# Shaping a nanobody against a DUF951 protein

The nanobody covers a patch of strands, loops and helix on a DUF951 domain-containing protein from Mollicutes. A largely hydrophobic strand bearing a glutamate runs through this surface, with lysines and arginines nearby.

Target sequence: MHTELQIGDLVVFKKSHPSGTVKWELIRIGALYKFKSTDKFDLFIELRRSVLDKQIKQIIKKEGE

Starting nanobody: EVQLVESGGGVVQPGGSLRLSCAASGFTISNAMLYWYRQAAGIERELIASILYDGDTNYVKSVKGRFTISRDNSENTMYLQMNSLRAEDTGLYYCATYYFDEDEDEMEIHWGQGTLVTVSS

Predicted starting complex, target first:
């Protein structure tokens, strides 16, 4: 993935998440990237960029950009 | 090999308190994202509290201000302090983990078997 991630982007990971979450919204960038589930209320994950580079299947850019 | 064991559930009167424990083995809790879920009869299991890598916590509105999630890395144990308990808090309480397993190169989730909390007069 060569597309830069921005807050508000949605991410789909290569392996299906057991919670049923398909799309994750990026809400914070730092040493850890924090995502919010779009499918499950109040479910969050934090991943290092190196993990993201391995696990991202698709990036859906936020509305308007 | 990974195990989560909840304890501390029981019967308590409204307004009472309980402290739930989630003892972990097979992984280090400081390397995981940690969650408490509960399930009342006839209802889907719901997330109620979380604590992430950096110590960020989140609570659903129905428990915010009454419940506190915490962890003790030296005991490899997560806790849920439940205060001001209400009848609607009755249910089976589960702990769960979510972390990246570098050996398997995959995200993993593990669940405990649950501990029952009954709030009744």
């Amino acid at each position: 993935m060569h597309t830069e991630l921005q807050i508000g982007d949605l991410v789909v990971f290569k392996k299906s998440h057991p919670s049923g979450t398909v799309k994750w919204e990026l809400i914070r960038i730092g040493a850890l990237y924090k995502f919010k589930s779009t499918d499950k209320f109040d479910l969050f994950i934090e991943l290092r960029r190196s993990v993201l580079d391995k696990q991202i299947k698709q990036i859906i850019k936020k509305e308007g950009e | 090999e990974v195990q989560l064991v909840e304890s501390g559930g029981g019967v308590v009167q409204p307004g009472g308190s309980l402290r739930l424990s989630c003892a972990a083995s097979g992984f280090t809790i400081s390397n995981a994202m940690l969650y408490w879920y509960r399930q009342a009869a006839g209802i889907e299991r719901e997330l109620i509290a979380s604590i992430l890598y950096d110590g960020d916590t989140n609570y659903v509105k129905s428990v915010k201000g009454r419940f506190t999630i915490s962890r003790d890395n030296s005991e490899n144990t997560m806790y849920l302090q439940m205060n001001s308990l209400r009848a609607e808090d009755t249910g089976l309480y589960y702990c769960a983990t979510y972390y990246f397993d570098e050996d398997e190169d995959e995200m993993e989730i593990h669940w405990g078997q649950g501990t029952l909390v009954t709030v009744s007069s």

At the start, binder M33 and Y35 (CDR1) and L52 and Y53 (CDR2) meet the target strand at F44, I45 and E46. Binder D54 and D56 pair with target R28, while CDR3 reaches the target's K15–P18 loop and the helix carrying V51 and Q55. Numbering is sequential along each chain.

Nothing here is measured: all structures and effects on binding are a model's predictions. Each step is compared with the parent, the best design so far, and every replacement is in the binder.

## Step 1: L52V/Y98L

Is predicted binding tighter, looser or the same with L52V/Y98L?

Result: Looser, so the parent stays. In the parent, L52 rests against target F44 and E46, and Y98 against target H17 and I45. Both replacements shrink a packing side chain, but the variant cannot be placed reliably on the target, and neither can be blamed alone.

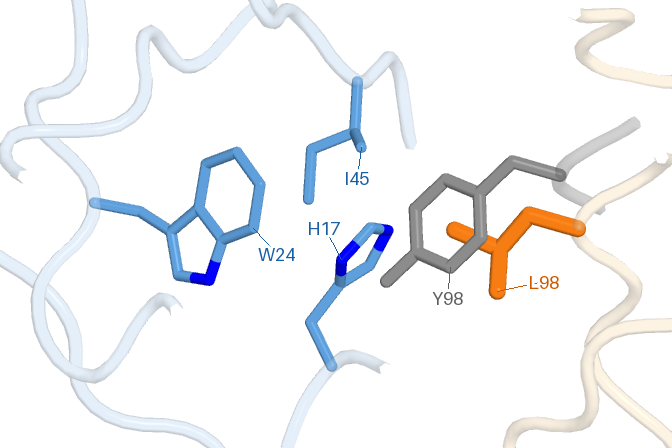
Y98L is shown with the old side chain gray, the new one orange, and target H17, W24 and I45 blue. Only one of the repeated predictions is pictured each time, with dashes for its possible hydrogen bonds; a bond that most other predictions lack is treated as absent in the text.

## Step 2: Y53I

For modelled binding, is Y53I an upgrade or a downgrade?

Result: An upgrade, and Y53I is carried forward. Isoleucine keeps the packing against target L32 and the backbone hydrogen bond to target E46, but no longer leans on that glutamate. Binder D54 now also touches target L32, although CDR3 loses links to target R48 and Q55. A compact aliphatic side chain may fit beside the target leucine better than a ring.

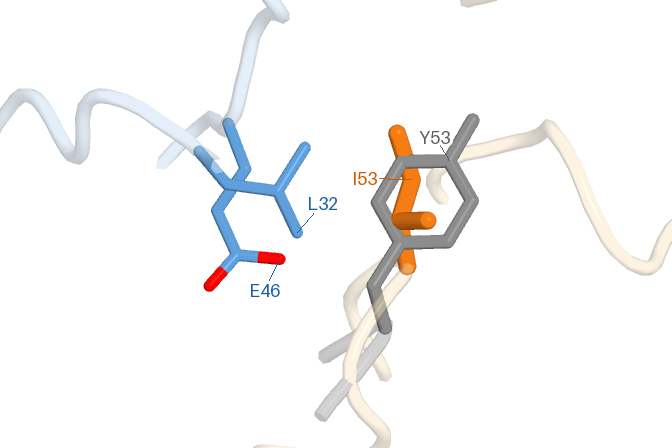
Y53I is shown with target L32 and E46.

## Step 3: L52R

How does L52R affect the computed favourability of binding?

Result: It goes down sharply, and the parent stays. Leucine lies against target F44 and E46, whereas the arginine variant has no dependable modelled position. Arginine could in principle pair with the glutamate, but may be too long or too costly to bury here.

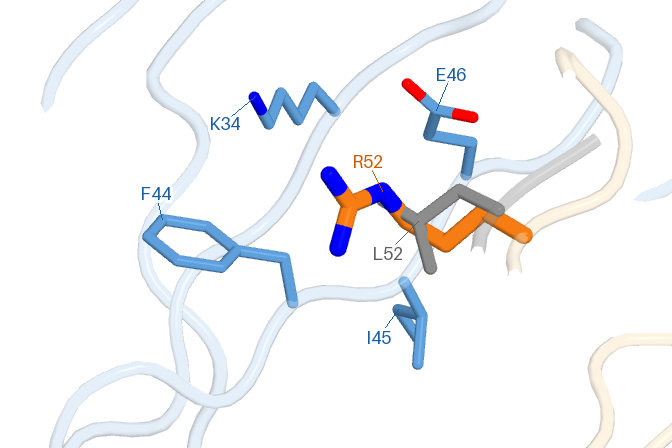
L52R is shown with target K34, F44, I45 and E46.

## Step 4: L52N

Does L52N sacrifice predicted binding strength?

Result: No, strength is roughly preserved, and the parent stays. Asparagine still contacts target E46 and trades packing on target F44 for a hydrogen bond to its backbone. Binder Y37 gains bonds to the backbone of target P18 and S19, while the losses include binder Y35's bond to target F44 and binder D56's salt bridge to target R28. These shifts may cancel out.

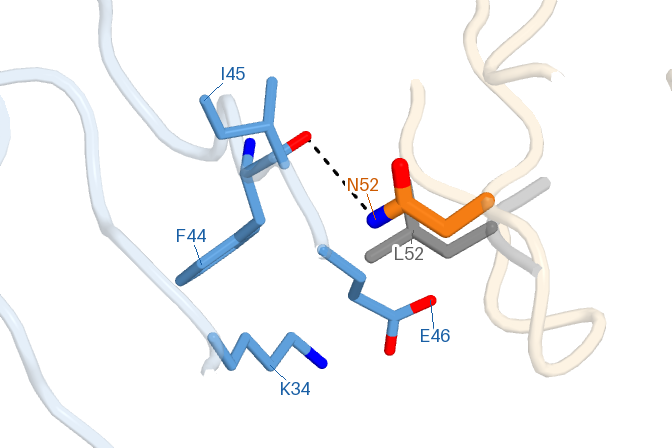
L52N is shown with target K34, F44, I45 and E46.

## Step 5: Y59G

Is Y59G expected to make the nanobody bind better?

Result: No, binding stays about the same, and Y59 is retained. This CDR2 position only grazes target D42 with either residue, which probably explains why removing a whole ring matters so little.

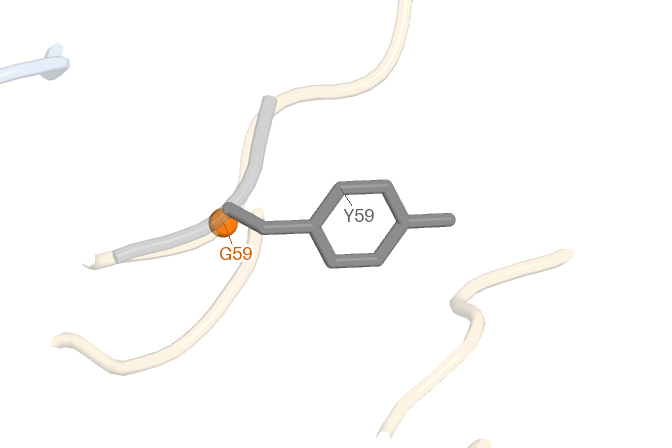
Y59G is shown, with no target residue near enough to draw.

## Step 6: Y98L

What is the predicted verdict on Y98L: tighter, looser or the same?

Result: About the same, so the parent stays. Leucine keeps tyrosine's packing against target H17 and P18, but gives up target I45 and a hydrogen bond to the backbone of target K15. This tolerance points toward L52V as the trouble in step 1, though that step has a different parent.

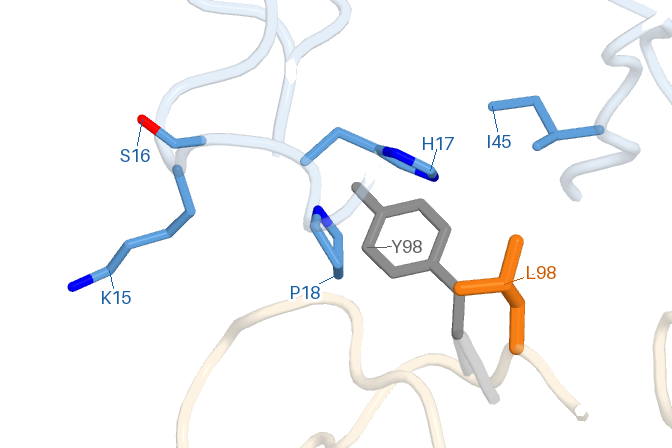
Y98L is shown with target K15, S16, H17, P18 and I45.

## Step 7: M33D/L52T

Is M33D/L52T an upgrade or a downgrade for computed binding?

Result: A downgrade, and neither is kept. Both new side chains hydrogen-bond to target E46, but binder D33 brings a negative charge close to it, and binder T52 lacks leucine's contact with target F44. Repulsion, lost packing or both may outweigh the added bonds.

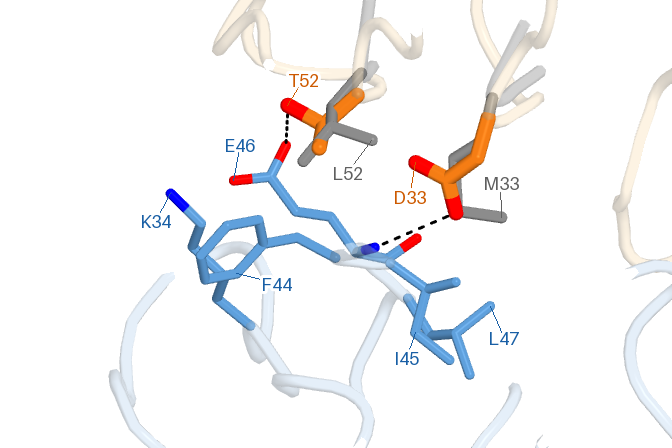
M33D/L52T is shown with target K34, F44, I45, E46 and L47.

## Step 8: F100Y/I109F

What happens to the predicted favourability of binding with F100Y/I109F?

Result: It rises greatly, and both CDR3 replacements join the parent. Binder Y100 covers target V51 and Q55 as phenylalanine does, while binder F109 keeps target P18 but loses H17. Elsewhere, binder V60 meets target D42, and the backbone of binder D105 bonds to target Q55. These modest changes neither explain so large a gain nor show which replacement supplies it.

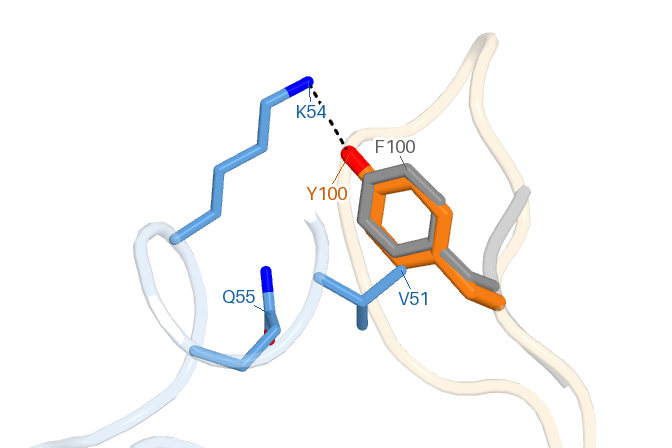
F100Y is shown with target V51, K54 and Q55.

## Step 9: Y100L

Does Y100L cost binding strength in the model?

Result: Yes, strength is lost, so Y100 stays. Leucine reaches target V51 but not Q55, and binder D105 also loses a hydrogen bond to that glutamine. New contacts with target lysines apparently do not compensate. An aromatic ring seems better able to span this part of the helix.

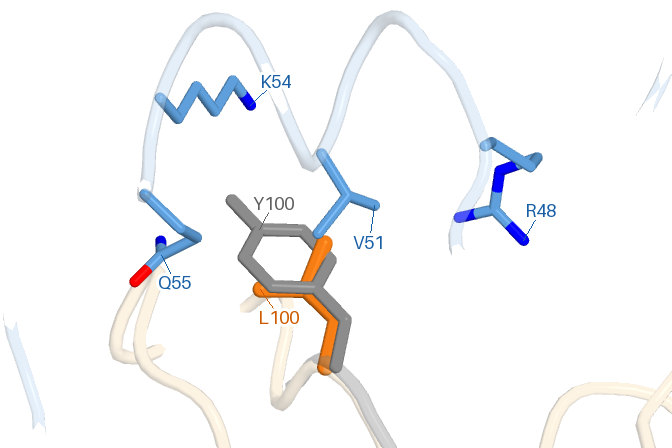
Y100L is shown with target R48, V51, K54 and Q55.

## Step 10: D54F/N58G

Does D54F/N58G improve predicted binding?

Result: No, it is far worse, and the parent stays. Binder F54 lies against target A31 and L32, but forfeits the salt bridge to target R28 and the backbone hydrogen bond to target E46. Glycine removes binder N58's packing against target F44. Either replacement could be responsible.

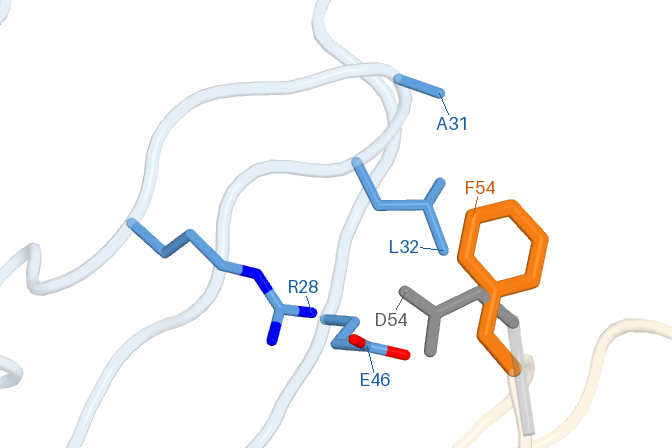
D54F is shown with target R28, A31, L32 and E46.

## Step 11: D54S/D105E

With D54S/D105E, is modelled binding tighter, looser or the same?

Result: Tighter, and both are carried forward. Serine gives up the salt bridge to target R28, but offers target E46 an added hydrogen bond in place of a like charge. Binder E105 only skims target Q55, to which aspartate is hydrogen-bonded in the parent. Relief of repulsion is a plausible reason for the gain, though neither replacement is tested alone.

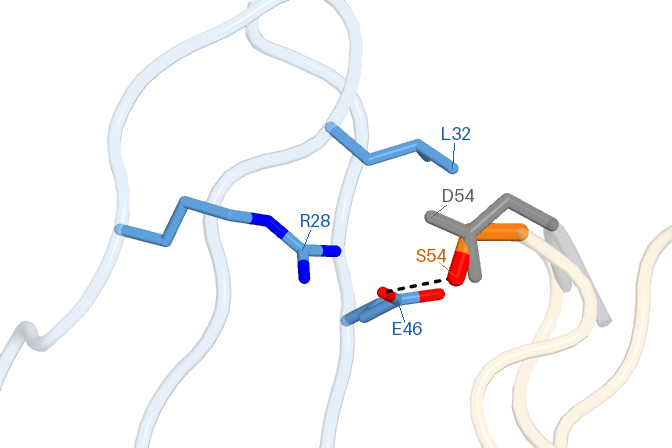
D54S is shown with target R28, L32 and E46.

## Step 12: M33R/Y59R

For expected binding, is M33R/Y59R an upgrade or a downgrade?

Result: A large downgrade, and neither is kept. Binder R33 still touches target I45, but swaps packing on target E46 for a bond to its backbone. Binder R59 makes no lasting contact. Since position 59 tolerates glycine, a charge at 33 is the likelier cause, although the pair leaves this unproven.

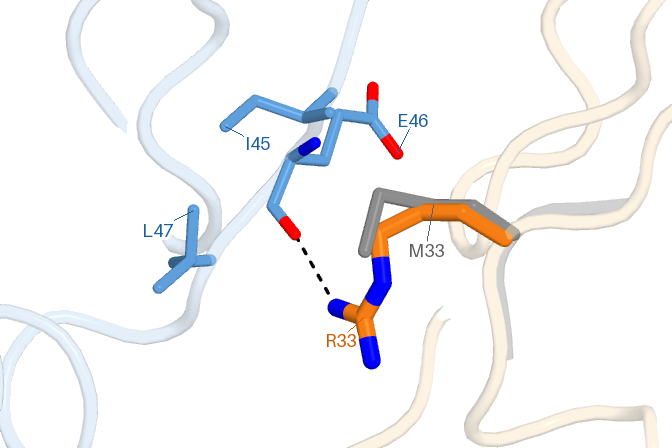
M33R is shown with target I45, E46 and L47.

## Step 13: M33Y/E105N

How does the computed favourability of binding respond to M33Y/E105N?

Result: It falls steeply, so the parent stays. In the parent, M33 sits against target I45 and E46, while E105 hardly reaches target Q55. A rigid ring at 33 might crowd the strand, but the variant yields no trustworthy complex in which to check this.

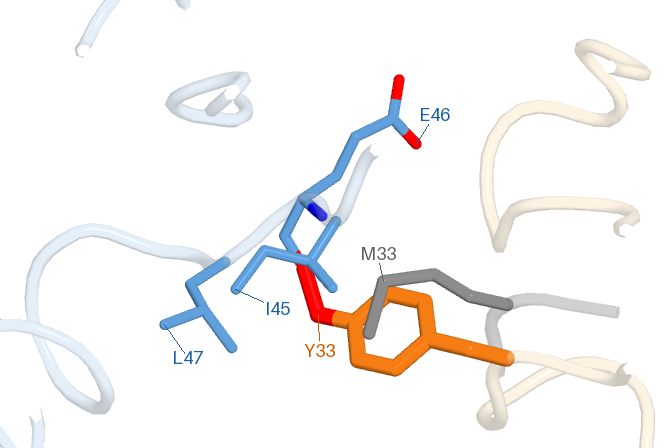
M33Y is shown with target I45, E46 and L47.

## Step 14: I53Y

Does I53Y give up predicted binding strength?

Result: Yes, strength drops, and I53 stays. Restoring tyrosine brings back packing against target E46, while binder N58 loses its hydrogen bond to the backbone of target D42. This agrees with step 2 in a different parent: touching more of the target need not mean a better fit.

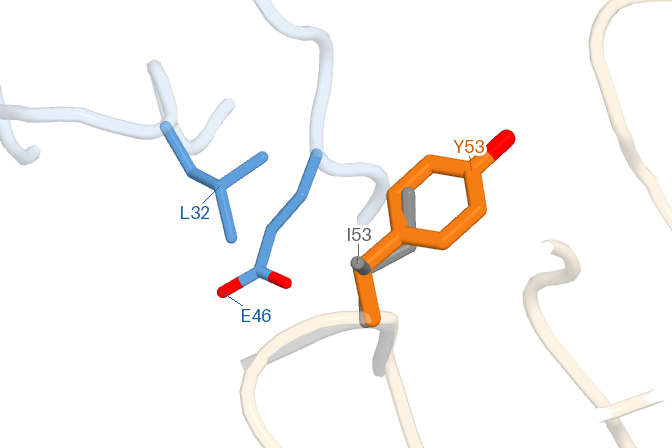
I53Y is shown with target L32 and E46.

## Step 15: L52T/S54D

Is the nanobody predicted to bind better with L52T/S54D?

Result: No, it binds far worse, and the parent stays. Binder L52 spans target K34, F44, I45 and E46, whereas threonine engages only the glutamate. Aspartate regains the salt bridge to target R28, but again puts negative charge beside target E46. Reduced packing and renewed repulsion may both contribute.

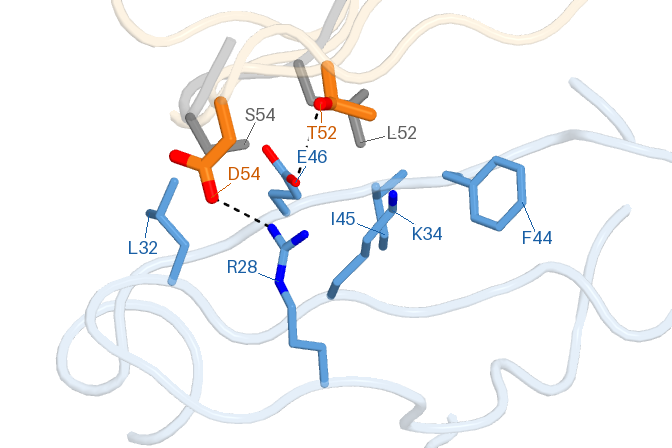
L52T/S54D is shown with target R28, L32, K34, F44, I45 and E46.

## Step 16: I53T/D56R

What is the computed verdict on I53T/D56R: tighter, looser or the same?

Result: Much looser, and neither is kept. Binder T53 still touches target L32 but loses the backbone hydrogen bond to target E46. Binder R56 pairs with that glutamate, yet surrenders aspartate's salt bridges to target R28 and K34 and puts positive charge near the target arginine. The charge reversal looks like a poor trade, but its effect cannot be separated from that of I53T.

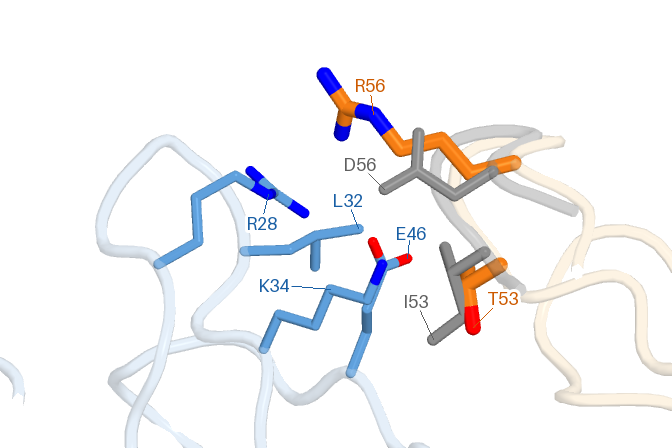
I53T/D56R is shown with target R28, L32, K34 and E46.

## The best design and what the target wants

The best design comes from step 11 and carries Y53I/D54S/F100Y/D105E/I109F. It is predicted to bind far better than the start, with a confidently modelled interface.

Its sequence: EVQLVESGGGVVQPGGSLRLSCAASGFTISNAMLYWYRQAAGIERELIASILISGDTNYVKSVKGRFTISRDNSENTMYLQMNSLRAEDTGLYYCATYYYDEDEEEMEFHWGQGTLVTVSS

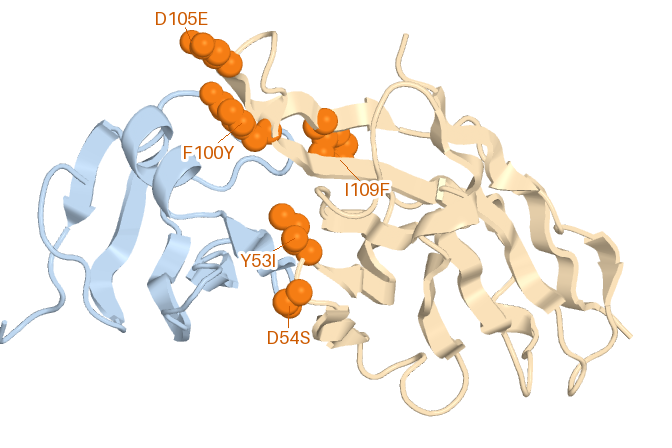
The whole final complex is shown with the target pale blue, the binder pale orange, and side chains that differ from the start as orange spheres.

Along the target's F44–E46 strand, the predictions favor uncharged side chains that fit closely: methionine at binder position 33 and leucine, or the similarly shaped asparagine, at 52. Isoleucine is preferred at binder 53, against target L32. Nearby, the favored design has a small hydrogen-bond donor at binder 54, facing target E46, and an aspartate at binder 56, paired with target R28 and K34.

In CDR3, the predictions favor an aromatic ring at 100 across target V51 and Q55, best as tyrosine together with binder F109 against target P18. Binder position 98 accepts tyrosine or leucine, and the peripheral CDR2 position 59 tolerates glycine.

They argue against arginine at binder 52, tyrosine at 53 and leucine at 100. Less certainly, because the evidence comes from paired replacements, they also disfavor charged or aromatic residues at binder 33, beta-branched ones at 52, aspartate or phenylalanine at 54, and a positive charge at 56.